Client: How does this minibinder sit on YtfE, an iron-sulfur cluster repair protein from Pseudonocardiaceae?

Target: MTPESESPADVPDFRHSPATGGGTRGLGDFLVEAHDWLRAELTALRDRLDHDATEDLGEQLRAHCRTFCSALTEHHAGEDGGAFPLLAQRFPALATTLTELGEQHREVDRMQAELGELVRAHRPGRSDSEALRDELDRLAAELEEHFRYEERTIVAALNSLGPAPDFG

Starting design: MSERERERERERRRREAERLRERIRRIEEKFEEALKRLKEKAKETGASPEELRFLIEFLYEHMMMRVARLRRMIEEIELEE

A model of the two together, with the target as the first chain:
Amino acid sequence: MTPESESPADVPDFRHSPATGGGTRGLGDFLVEAHDWLRAELTALRDRLDHDATEDLGEQLRAHCRTFCSALTEHHAGEDGGAFPLLAQRFPALATTLTELGEQHREVDRMQAELGELVRAHRPGRSDSEALRDELDRLAAELEEHFRYEERTIVAALNSLGPAPDFG
Amino acid sequence: MSERERERERERRRREAERLRERIRRIEEKFEEALKRLKEKAKETGASPEELRFLIEFLYEHMMMRVARLRRMIEEIELEE
Repeated sequence: MTPESESPADVPDFRHSPATGGGTRGLGDFLVEAHDWLRAELTALRDRLDHDATEDLGEQLRAHCRTFCSALTEHHAGEDGGAFPLLAQRFPALATTLTELGEQHREVDRMQAELGELVRAHRPGRSDSEALRDELDRLAAELEEHFRYEERTIVAALNSLGPAPDFG
Repeated sequence: MSERERERERERRRREAERLRERIRRIEEKFEEALKRLKEKAKETGASPEELRFLIEFLYEHMMMRVARLRRMIEEIELEE
């Protein structure tokens, strides 16, 4: 069994708990934290592209993109396979909203695939750098609209389901 | 830059990457412990399959987000050759 006193200072940006005053973090609050983490990673990825001028930096860009896309895919898979079915069961009035959110996930999937192809082909100073930037900009805009819609429409419902499990 | 200085720098980076890998292992262990507790509580409370699936995905995503930044840091250290 792992000791309870593992270092909490190394957990990135999960300090946005609304229950920091001693209460319990809700499942909707975790959704917002997951979104904020993904926003920060996408911003960092776009900043890396702006400063990428070498092939070695291009390999770091590819690794960063792969890590980001994997995290985004896992986030949406958890919603599609877990949160959304539960919300549809508990809150039938959300059915149309959840369908729209699922359709947005499919659009994001297509954008991730296009990004993956562009990143695999990326070389500094080629015109495909502009295509890659354009695709990252499109993805950022789509995700921000999608995240805001989710936050506006389902966070309160998720919070009403009970506290988030204690991860330790 | 001397060869000895480069060697010490590589060793420092290797040690840093190994510390990050150890932190990942600890996070993965906490995930396994949390998963066991969740399954036990689900049996006690009679949680529905949908509810249990959601909570498992929640724990997995939480673990993945905590390790993702650490994995990227390791990759960057190892690519700085």

Consultant: All structures and outcomes here are computed predictions, not measurements. The binder's second helix supplies most of the interface. Its Phe54, Phe58 and Met65 cover a hydrophobic stretch including target Leu27, Phe30 and Trp37, while its Arg69 and Arg72 pair with target Glu41. Both helices meet target Phe167, in a loop.

Client: Are binder substitutions Arg26Val, Lys30Gln and Phe31Met bad news for predicted binding?

Consultant: Yes, the prediction is worse, with no reliable pose. Binder Phe31 originally rests against target Phe167, which Lys30 only grazes, and Arg26 has no steady contact. Losing the aromatic pairing is a plausible cause.

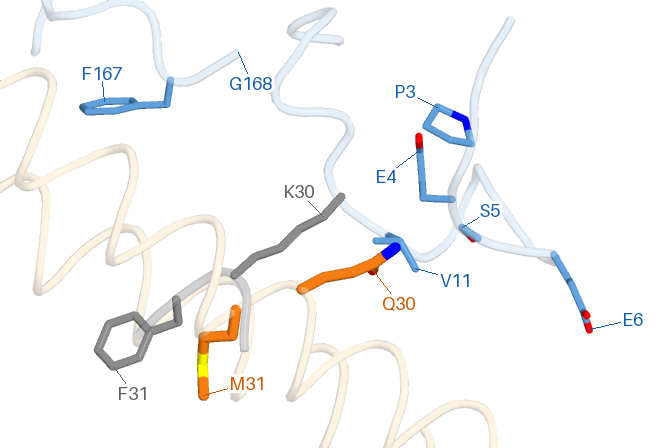
Lys30Gln and Phe31Met with target Phe167 and Gly168, showing old side chains in gray, new in orange and target residues in blue. Throughout, dashed lines are the polar contacts of just the one model drawn; the text goes by what most predictions agree on, which may be fewer bonds.

Client: Would Glu61Asp, His62Lys and Glu75Asp be expected to raise or lower binding?

Consultant: Lower it, most likely, and again no dependable pose emerges. Originally, binder Glu61 hydrogen-bonds to target His75, His62 lies against target Phe30 and Phe167, and Glu75 meets target Ala63. A charged lysine may suit those aromatic neighbors poorly.

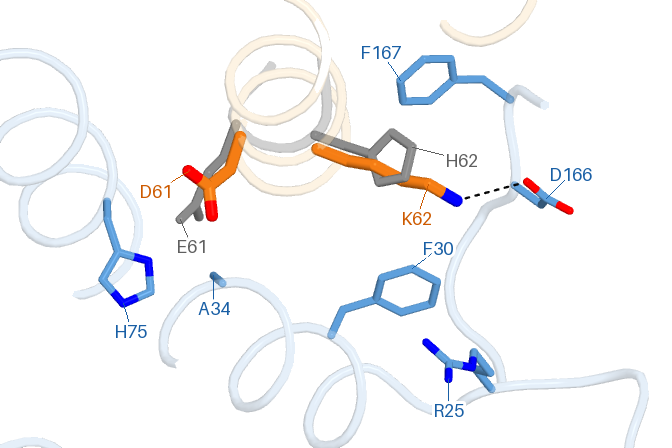
His62Lys and Glu61Asp with target Phe30, His75 and Phe167.

Client: Does the Glu29Val, Leu59Phe, Met63Phe mutant lose or gain computed affinity?

Consultant: It loses predicted affinity. Binder Phe59 settles against target Phe167, but binder positions 27 and 63 let go of that ring, perhaps a poor trade. Val29 makes no steady contact.

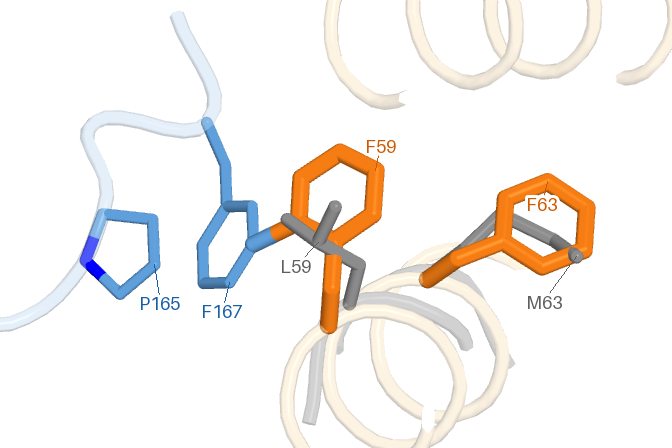
Leu59Phe and Met63Phe with target Pro165 and Phe167.

Client: Do Leu20Lys, Met65Leu and Leu79Ile undermine the starting design?

Consultant: No, they are predicted to build on it, and this becomes the current lead. Leu65 keeps target Ala34 and Trp37 but releases Phe30, while binder Arg69 gains that tryptophan. Ile79 keeps only target Glu59, and Lys20 has no partner. Branched leucine may fit better beside the tryptophan, though its effect isn't isolated.

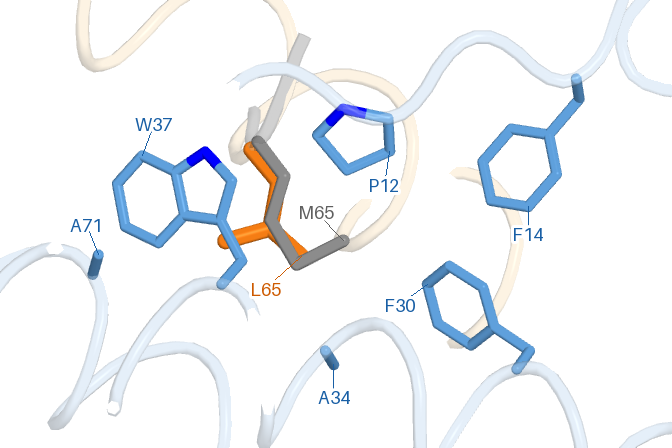
Met65Leu with target Phe30, Ala34 and Trp37.

Client: Are Glu16Asp and Arg72Asn bad news?

Consultant: Yes, predicted binding is far worse. Binder position 16 makes no steady contact. Asn72 keeps target His64 but loses the salt bridge to target Glu41, and the pose shifts. That bridge may matter in this particular arrangement.

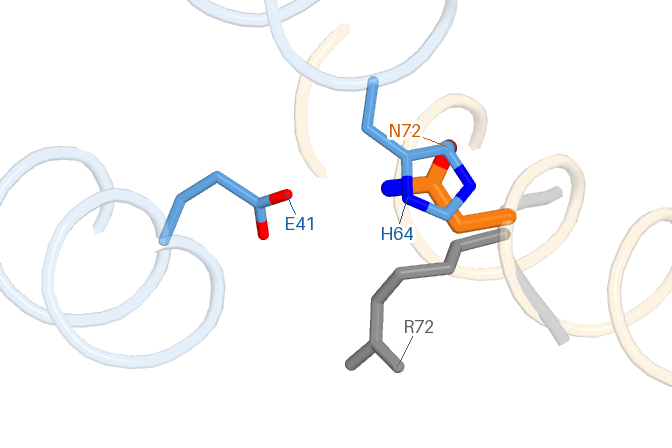
Arg72Asn with target Glu41 and His64, the old binder overlaid on the new pose.

Client: Would Ala34Asp, Phe58Trp and Arg66Lys be expected to raise or lower binding?

Consultant: Lower it, most likely. Trp58 keeps target Phe30 but trades Leu27, Ala164 and Pro165 for Phe14. Lys66 leaves target Phe167 and approaches the target's like-charged Arg15, while Asp34 sets a charge against target Phe167. Bulk or misplaced charge could be responsible.

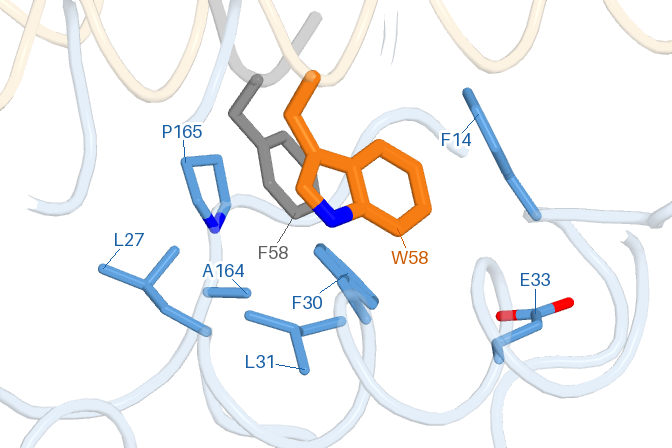
Phe58Trp with target Phe14, Leu27 and Phe30.

Client: Does the Phe54Tyr, His62Leu mutant lose or gain modelled affinity?

Consultant: It gains predicted affinity and becomes the current lead. The pose shifts, with Tyr54 exchanging target Leu27 and Ala83 for Pro85 and Gln89, and Leu62 keeping only target Phe30. Tyrosine's hydroxyl may suit the more polar surroundings, and leucine the nonpolar ring.

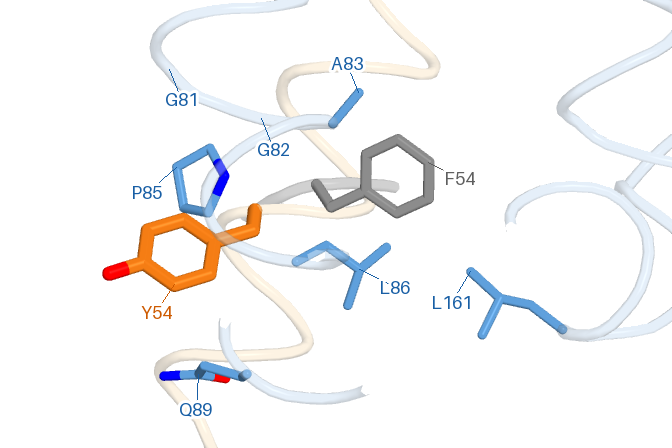
Phe54Tyr with target Pro85, Leu86 and Gln89.

Client: Do Glu61Ser, Ala68Ile and Arg72Gly undermine the current lead?

Consultant: No, they bring a large predicted gain and are carried forward. Where alanine only brushes target Trp37, Ile68 lies against target Ser70, Ala71 and Glu74. Ser61 gives up the hydrogen bond to target His75 but removes a negative charge beside target Glu74. Gly72 sheds both the bridge to target Glu41 and a like-charge encounter with target Arg48. Better packing and less repulsion may outweigh the lost bonds.

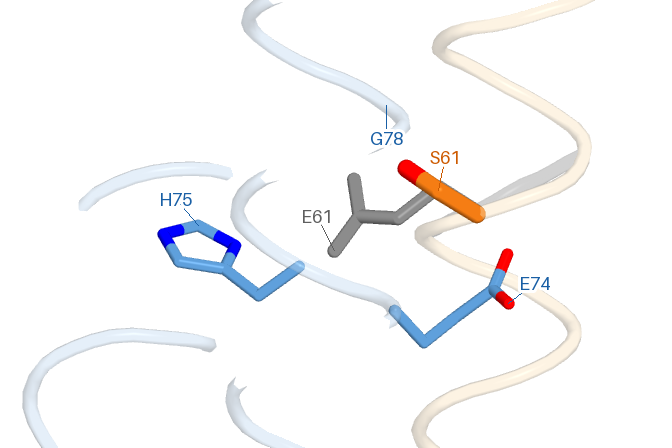
Glu61Ser with target Glu74, His75 and Gly78.

Client: Are Lys30Arg and Glu50Gln bad news?

Consultant: Neither good nor bad in the predictions, so the current lead stays. Arg30 loosens contact with target Phe167, and Gln50 loses a hydrogen bond to target Gln89, suggesting both contacts are dispensable.

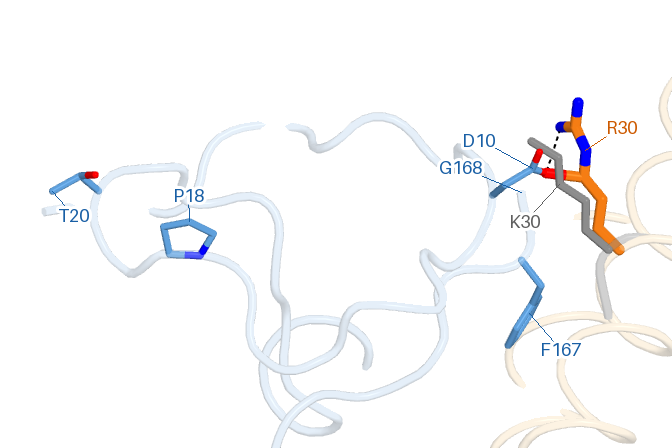
Lys30Arg with target Phe167 and Gly168.

Client: Would Arg23Phe, Leu65Phe and Arg69Lys raise or lower predicted binding?

Consultant: Neither; expected binding is about the same, and they aren't kept. Phe65 adds target Leu38 but drops Glu74, Lys69 stays on target Trp37, and Phe23 finds no partner. Binder position 65 apparently has room for a ring.

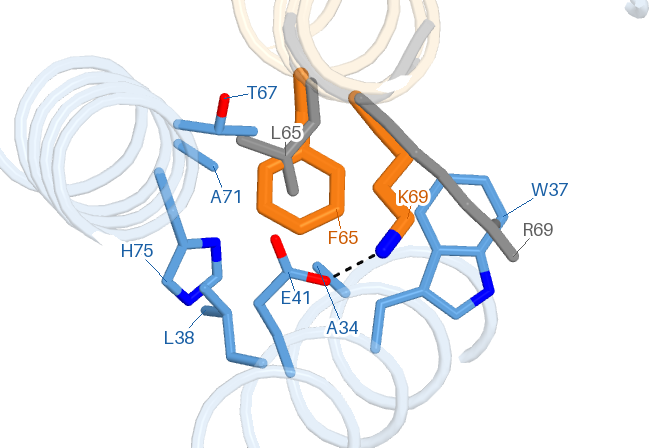
Leu65Phe and Arg69Lys with target Trp37, Leu38 and Glu41.

Client: Does the Glu51Thr, Arg69Trp, Glu75Trp mutant lose or gain computed affinity?

Consultant: Neither is predicted, so the current lead stands. Trp69 spreads from target Trp37 to neighbors including His64 and Phe68. However, Thr51 and Trp75 forfeit salt bridges to target Arg90 and Arg66, respectively. The gains and losses may cancel.

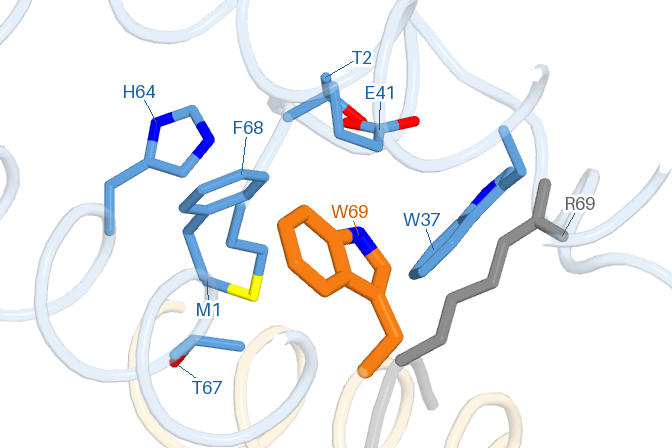
Arg69Trp with target Trp37, His64 and Phe68.

Client: Do Tyr54Phe, Ile68Leu and Glu76Leu undermine the current lead?

Consultant: No, the mutant is predicted to keep pace, without replacing it. Phe54 loses target Gln89, Leu68 loses target Ser70, and Leu76 loses the bridge to target Arg48. Most of their packing survives, which may suffice.

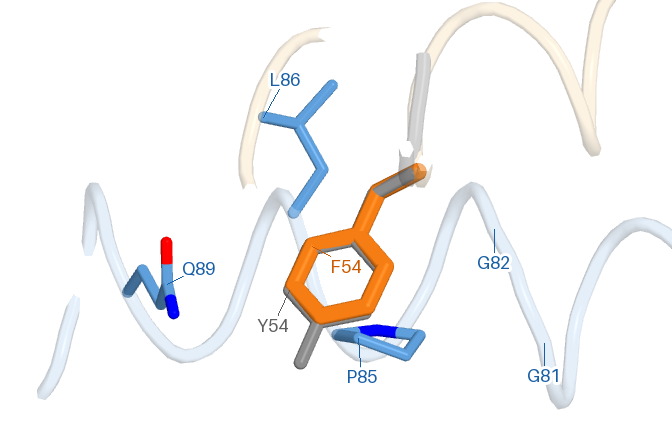
Tyr54Phe with target Pro85, Leu86 and Gln89.

Client: Are Ala34Gly, Glu57Arg and Arg69Lys bad news?

Consultant: No, they're good news for predicted binding, and this becomes the current lead. Arg57 keeps target Gly81 and Gly82, adds Ala77 and Gly78, and forms a salt bridge with target Glu74. Lys69 bridges to target Glu41, while Gly34 largely releases target Phe167. Since Arg69Lys also appears in a neutral mutant, the charge reversal is a tempting but unproven explanation.

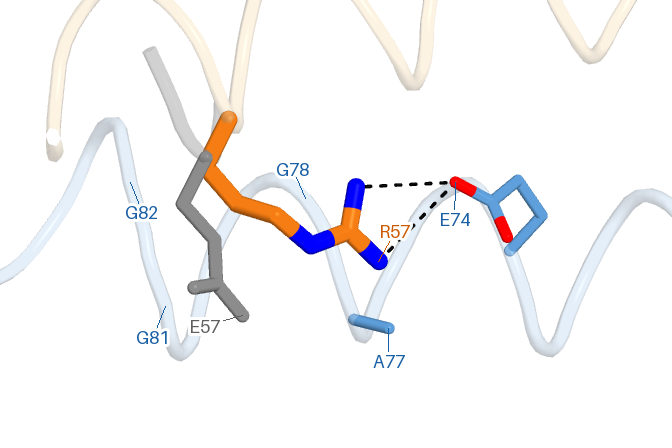
Glu57Arg with target Glu74, Ala77 and Gly78.

Client: Would Leu59Tyr, Tyr60Asn and Ile68His be expected to raise or lower binding?

Consultant: Lower it, most likely. Tyr59 and His68 gain hydrogen bonds to the target backbone at Pro165 and Thr67, but binder positions 60, 61 and 68 all lose touch with target Glu74. The new bonds may not repay the cost of burying polar groups.

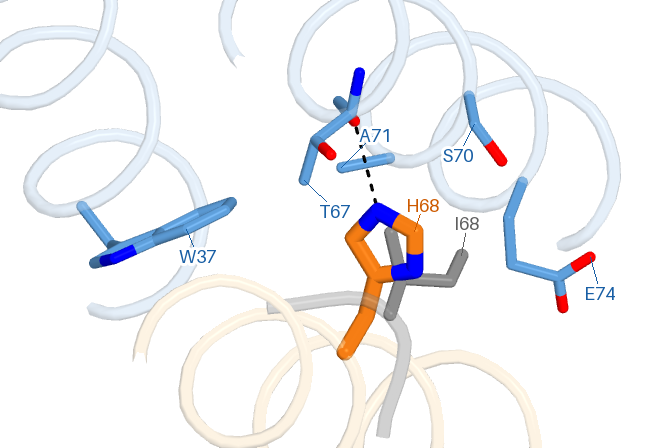
Ile68His with target Thr67, Ser70, Ala71 and Glu74.

Client: Does the Phe58Trp, Ser61Val, Glu76Ala mutant lose or gain modelled affinity?

Consultant: It loses a great deal of predicted affinity. Trp58 adds target His75, Gly78 and Glu79, Val61 moves from target Glu74 to Gly78, and Ala76 loses the bridge to target Arg48. The neutral mutant containing Glu76Leu also lacks that bridge, so crowding around target Gly78 seems the likelier cause.

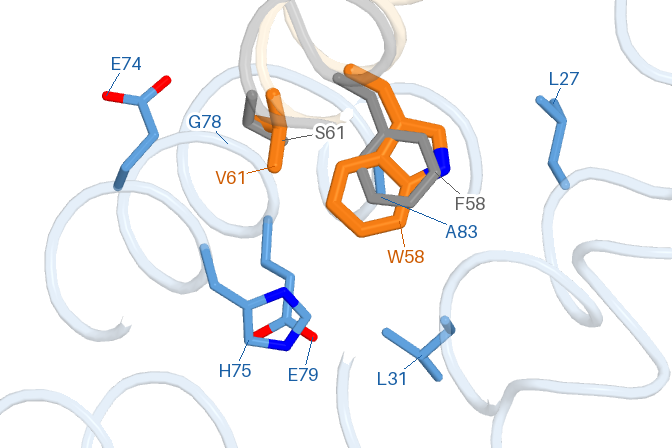
Phe58Trp and Ser61Val with target Glu74, His75, Gly78 and Glu79.

Client: Which design comes out best?

Consultant: The one completed by Ala34Gly, Glu57Arg and Arg69Lys. It has a confidently modelled interface and is predicted to bind far better than the start.

Final design: MSERERERERERRRREAERKRERIRRIEEKFEEGLKRLKEKAKETGASPEELRYLIRFLYSLMMLRVIKLRGMIEEIEIEE

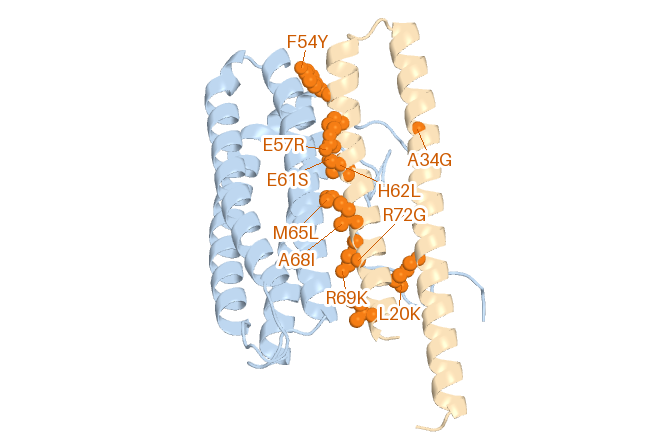
The final complex, with the target pale blue, the binder pale orange and side chains that differ from the start as orange spheres.

Client: What does this target want from a binder?

Consultant: The predictions favor a hydrophobic face on the second helix: Phe58 on target Leu27 and Leu31, Leu62 on target Phe14 and Phe30, leucine or phenylalanine at 65 beside target Trp37, and isoleucine or leucine at 68 over target Ala71. Tyrosine or phenylalanine at 54 covers target Pro85 and Leu86, while binder Phe31 and Leu59 hold target Phe167.

Around that face, they favor positive side chains at binder positions 57 and 69, opposite target Glu74 and Glu41, and a small, uncharged serine at 61. Glycine at 72 does well alongside Ser61 and Ile68.

They disfavor tryptophan at binder position 58, lysine at 62, histidine at 68 and loss of the ring at 31, as well as asparagine at 72 in the earlier pose. Because the substitutions come in groups, each of these preferences is an inference.